# Minibinder substitutions against an acyl-CoA thioesterase-like HotDog protein

The target was the acyl-CoA thioesterase-like N-terminal HotDog domain-containing protein from Sphingomonadales.

Target sequence: MSFDALAAQMADADEGPLSGIPYADTLGAEYRIEGDQVTLIVPYRKSLVGSPQPPRLHGGAVAGLMELAAIAQVIHQFRQEDMLPGVLPINVTVDYLRAGQTETVYAAARIVRMGRRVANVQVEAWQDERERPIAAAHMNVMLRR

Starting binder: MKKIRISARVTLKDGTVLEAESQLVSVENENTALVIPVKDEDGNPVGLAQANPKGEPSIFGIDQDKIKSVEITVEEEEE

Every structure and binding outcome described here was predicted by computation, and nothing was measured.

## 1. L34M/V35L

On binder strand 4, L34 grazed target N91, V92 and T93, while V35 packed against target A63 and V94 and paired backbones with V92. The candidate was predicted to weaken binding. It could not be placed confidently, perhaps because leucine suited the strand pairing less than β-branched valine, though neither substitution was isolated.

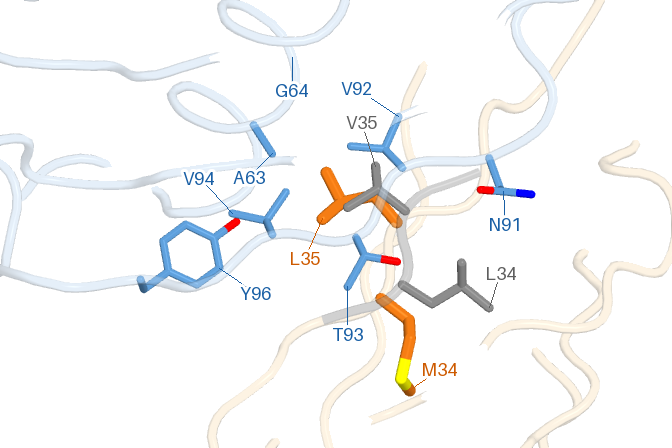
V35L and L34M (old side chains gray, new ones orange) with target A63, N91, V92, T93 and V94 in blue. Dashes in these pictures mark polar contacts in a single prediction; the description keeps to bonds found in a majority of the models.

## 2. Q23W/Q50I

Binder loop residue Q23 had no persistent target contact, whereas Q50, on strand 5, lay against target Y96 and hydrogen-bonded to it. By the score, this pair was inferior to the starting design. No reliable binding mode emerged. Isoleucine cannot supply glutamine's side-chain hydrogen bond, but the bulky tryptophan may also have contributed.

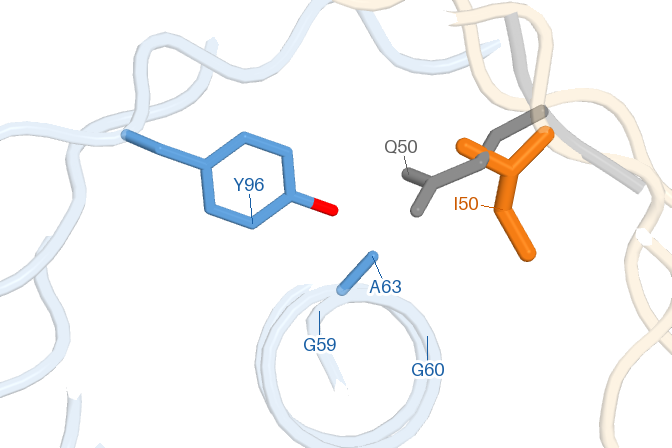
Q50I with target G59, G60, A63 and Y96.

## 3. L48K/Q50S

Both substitutions fell on binder strand 5, where L48 rested on target Y23 and Q50 engaged target Y96. Weaker binding was predicted, and the binder's placement became uncertain. Lysine would bring charge into a nonpolar contact, and serine might be too short to reach Y96.

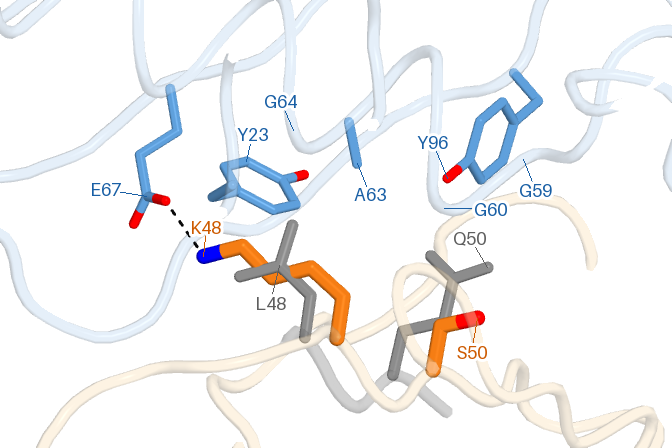
L48K and Q50S with target Y23, G60, A63, G64, E67 and Y96.

## 4. S58M/I59K

On binder strand 6, S58 brushed target H58, and the backbone of I59 hydrogen-bonded to the same histidine. The candidate scored as inferior and gave no dependable complex. Two long, flexible side chains may have unsettled the strand that presented this bond.

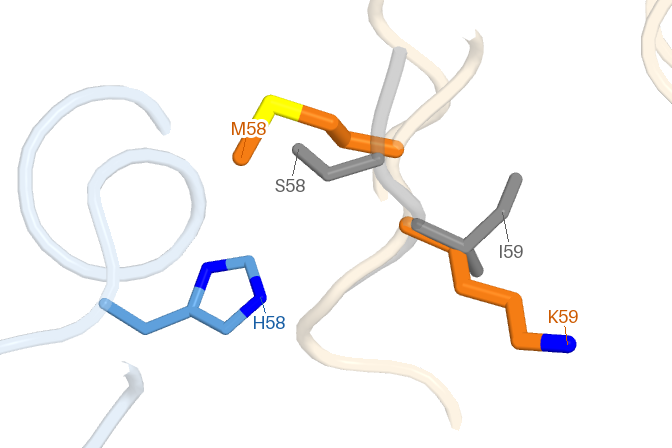
I59K and S58M with target H58.

## 5. F60L

The ring of binder F60, on strand 6, nestled among target L27, H58, G60 and A61. Leucine here was predicted to weaken binding, and the binder lost its well-defined position. Since leucine is also hydrophobic, the site probably needed the size or flat face of the ring, which can lie close against small glycine and alanine residues.

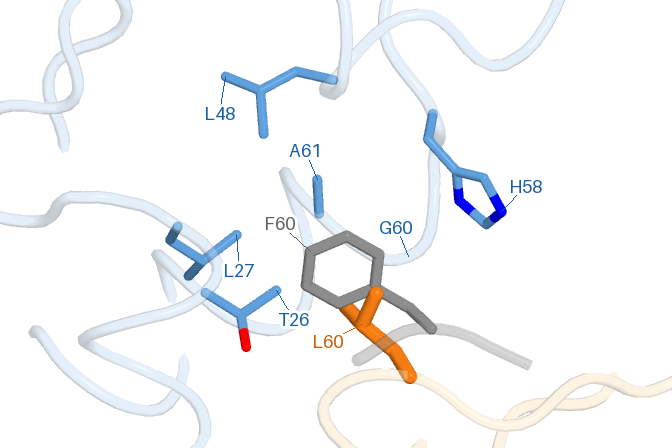
F60L with target T26, L27, L48, H58, G60 and A61.

## 6. I59L

Binder I59, on strand 6, met target H58 through a backbone hydrogen bond. Its leucine replacement was superior by the score and became the running best. L59 kept the same bond, so the contacts did not explain the gain.

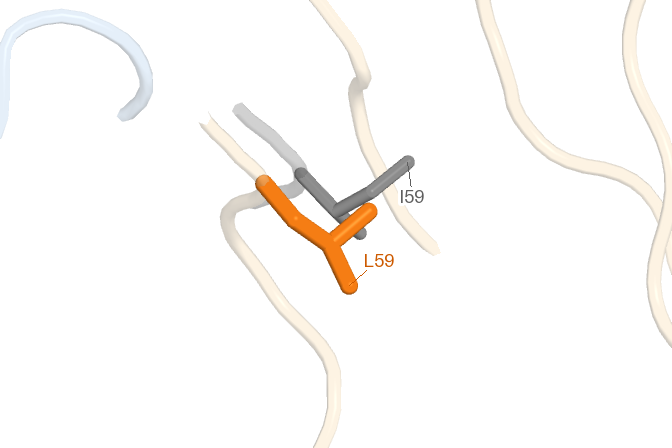
I59L, with no target residue near enough to be drawn.

## 7. K39F

K39, on binder strand 4, had no lasting contact with the target. The substitution was predicted to strengthen binding and was carried forward. F39 packed against target M1, suggesting that an aromatic ring could use nonpolar surface that the charged lysine had left unused.

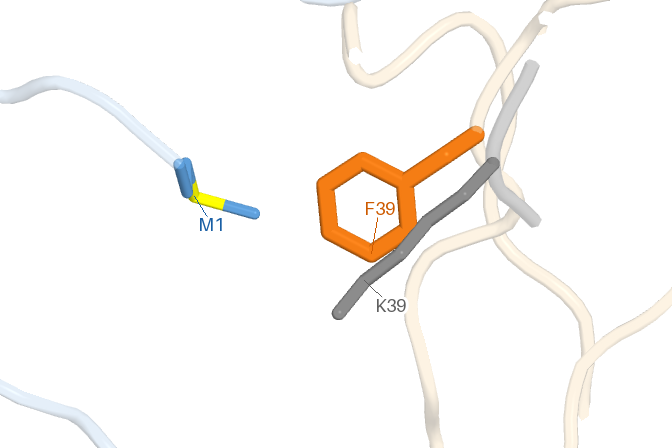
K39F with target M1.

## 8. A33W/P45V

Binder A33, on strand 4, paired backbones with target V94, and loop residue P45 touched target M1 and Y23. The score rated the candidate inferior to the running best. W33 retained the pairing and reached target Y96, while V45 kept Y23 but lost M1. The added aromatic contact apparently did not offset the cost of tryptophan's bulk or of the altered loop.

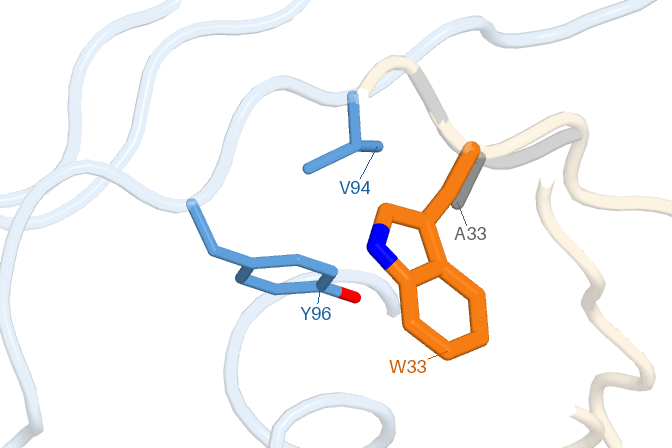
A33W with target V94 and Y96.

## 9. A33E/L48K

Binder A33 shared a backbone hydrogen bond with target V94, and binder L48 leaned on target Y23. Together the substitutions were predicted to weaken binding greatly, leaving no trustworthy arrangement of the chains. Burying either new charge could have been costly. L48K had also appeared in candidate 3, again with a partner, so its own effect remained unresolved.

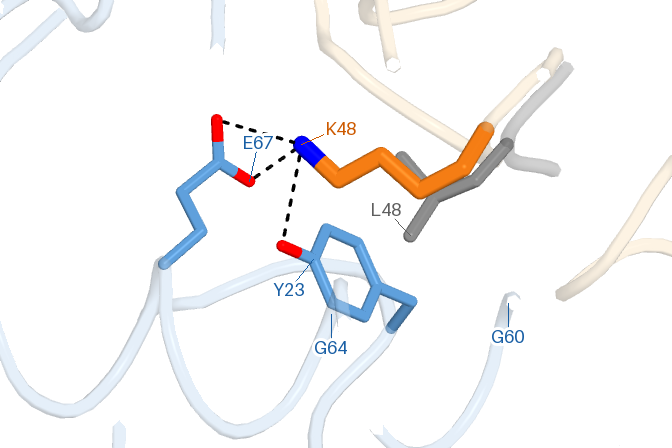
L48K with target Y23, G60, G64 and E67.

## 10. P45N/P57A

In the binder, loop residue P45 packed against target M1 and Y23, while P57, on strand 6, made no regular contact. This candidate scored as superior, and both substitutions were kept. N45 touched the same residues, A57 stayed clear, and binder V25 lost its contact with target N91. These contacts offered no explanation, although replacing a proline within a strand may have favored the binder's fold.

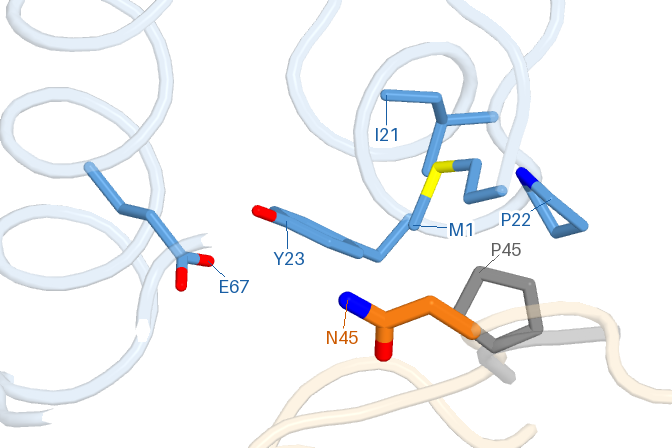
P45N with target M1, I21, P22, Y23 and E67.

## 11. V46R

V46, on binder strand 5, lightly touched target P22 and Y23. With arginine, predicted binding weakened. R46 found no stable partner, and neighboring N45 lost target M1. A long, charged side chain probably fitted poorly beside the two rings and shifted the adjoining loop.

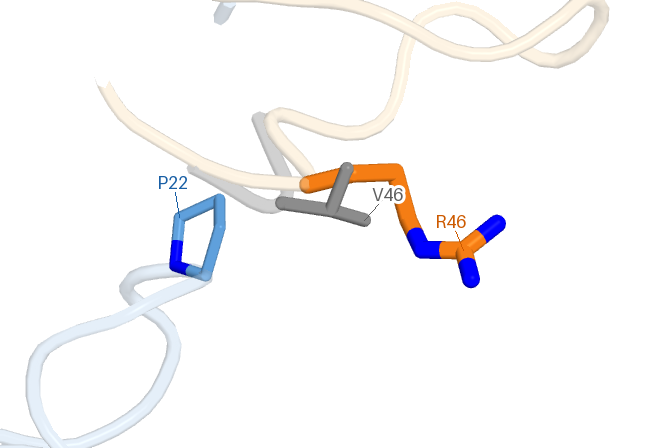
V46R with target P22.

## 12. V35M

Binder V35 sat against target A63, V92 and V94, with its backbone bonded to V92. Methionine left the score essentially unchanged and was not adopted. M35 preserved the bond but traded target V94 for E67, while binder V25 and L34 gained packing against target N91. The site seemed to tolerate a longer, flexible hydrophobic residue without benefiting from it.

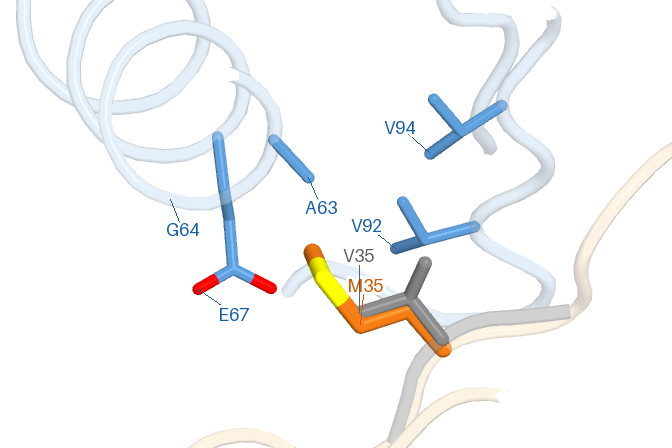
V35M with target A63, G64, E67, V92 and V94.

## 13. L34F/V35L

Binder L34 skimmed target V92 and T93, next to the V35 contact with target A63, V92 and V94. The candidate was far inferior by the score and had no convincing bound position. Because methionine had been tolerated at 35, size alone seemed an unlikely cause there. Leucine's branching, the ring at 34 or both may have disturbed the strand pairing.

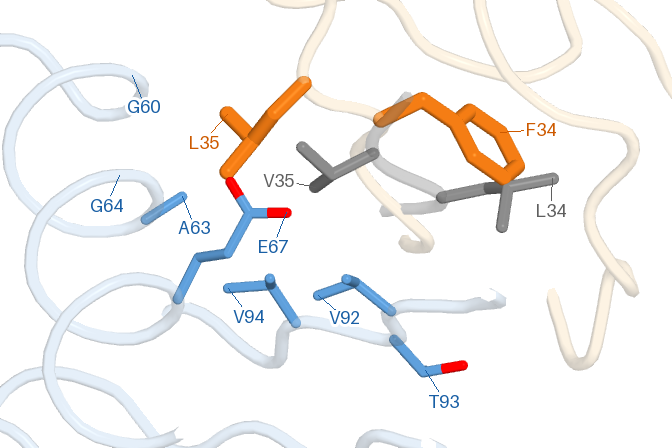
V35L and L34F with target A63, G64, E67, V92, T93 and V94.

## 14. L34W/F60Q

Binder L34 made only glancing contact with target V92 and T93, but F60 was seated among target L27, H58, G60 and A61. Predicted binding weakened sharply, and the complex could not be modelled with confidence. Exchanging the ring for a polar amide was a plausible cause, given F60L, although W34 may have added to the loss.

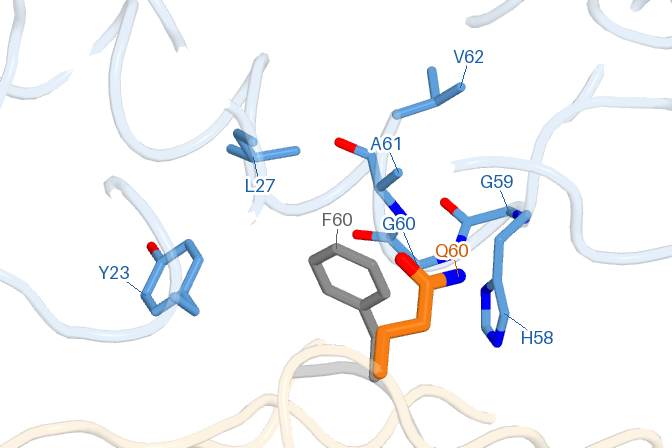
F60Q, laid onto the earlier design's pose, with target Y23, L27, H58, G60 and A61.

## 15. L34V/D63P

Binder L34 lay at the fringe of target V92 and T93, and loop residue D63 had no consistent contact. The pair was predicted to strengthen binding and entered the running best. V34 and P63 made no new contacts, and binder N45 lost target M1, so the interface did not account for the result. Valine's preference for strands or proline's rigidity might have steadied the binder.

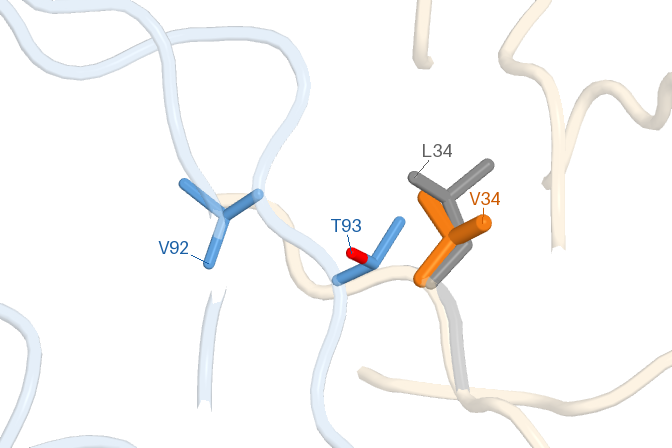
L34V with target V92 and T93.

## 16. I6V/P37T

Neither I6, on binder strand 1, nor P37, on strand 4, steadily touched the target. The candidate scored about level with the running best, which was retained. T37 hydrogen-bonded to target E67, binder Q23 bonded to target N91, and binder L48 gained target A63 and G64. Either these contacts added little, or shortening I6 cancelled their benefit.

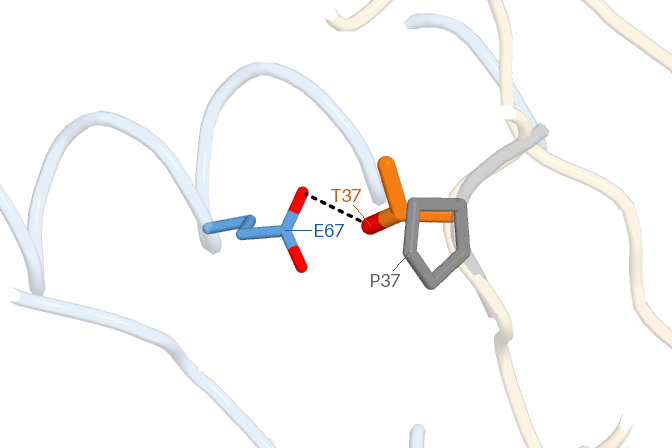
P37T with target E67.

## 17. T32D/V34N

Binder loop residue T32 packed against target T93 and D95 and hydrogen-bonded to D95, while V34 just reached target V92 and T93. Much weaker binding was predicted, with no reliable placement. Aspartate may have been repelled by target D95, and asparagine, a poorer strand former than valine, may have loosened the pairing.

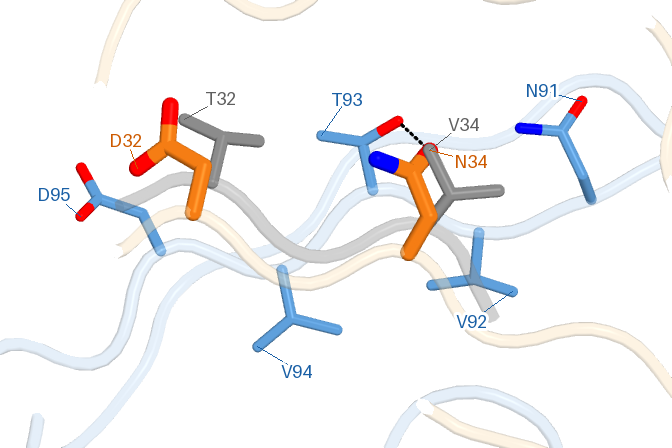
T32D and V34N with target N91, V92, T93, V94 and D95.

## 18. N44E/V46I

Binder N44, in a loop, rested on target P22, and V46 grazed target P22 and Y23. Predicted binding hardly changed, and neither substitution was kept. E44 only brushed target M1 and P22, and I46 only P22, suggesting that close packing by residue 44 was dispensable.

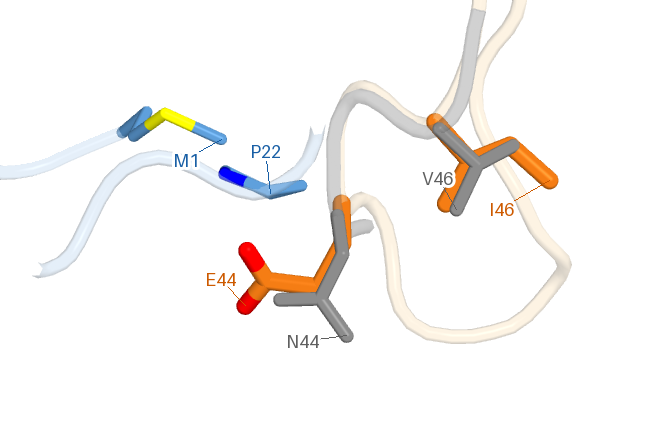
N44E and V46I with target M1 and P22.

## 19. P37T/N45P

Binder P37, on strand 4, lacked a steady partner, while loop residue N45 touched target Y23. The candidate was superior by the score and became the running best. T37 hydrogen-bonded to target E67, and the restored P45 packed against target S2, F3 and Y23, with a backbone bond to Y23. Elsewhere, binder Q23 bonded to target N91, F39 reached target L88, and V46 settled onto target P22.

Since P37T had brought no net gain alongside I6V, a proline-stiffened loop may have helped here, though neither substitution was tested alone. The result also cautioned against crediting P45N for candidate 10.

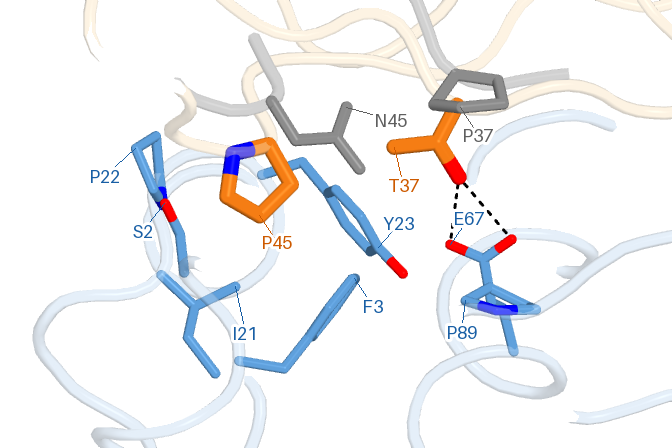
N45P and P37T with target S2, F3, P22, Y23 and E67.

## The final design and the target's preferences

Candidate 19 was the overall best. It differed from the start by L34V/P37T/K39F/P57A/I59L/D63P, was far superior to it by the score and had a confidently predicted interface.

Final binder: MKKIRISARVTLKDGTVLEAESQLVSVENENTAVVITVFDEDGNPVGLAQANPKGEASLFGIPQDKIKSVEITVEEEEE

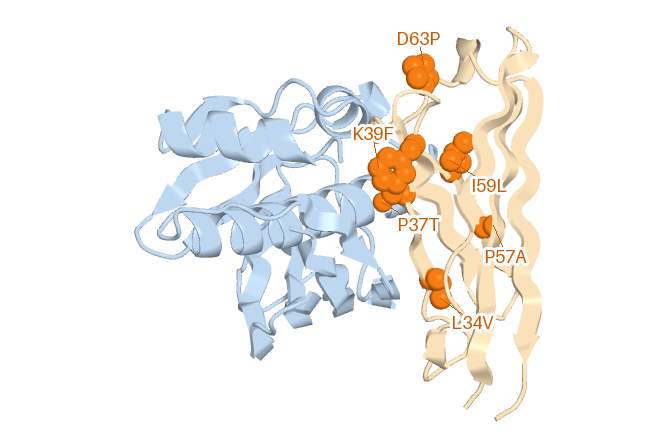
The whole final complex, with the target pale blue, the binder pale orange and side chains that differ from the start as orange spheres.

The predictions favored a binder strand paired with target V92 and V94 through V35 and A33, with compact valine between them. Around it, they favored nonpolar packing: aromatic F60 against target L27, H58, G60 and A61, L48 on target Y23, F39 on target F3 and L88, and P45 by target F3 and Y23. Neutral polar side chains supplied hydrogen bonds, from binder T32, T37, Q50 and Q23 to target D95, E67, Y96 and N91, respectively. Leucine was preferred at binder position 59, whose backbone held target H58.

The predictions most directly disfavored trading the binder's F60 ring for leucine and placing arginine at 46. Evidence from paired substitutions, which was less certain, also argued against charge at binder positions 32, 33, 48 and 59, leucine at 35, aromatic bulk at 33 or 34, and the loss of Q50.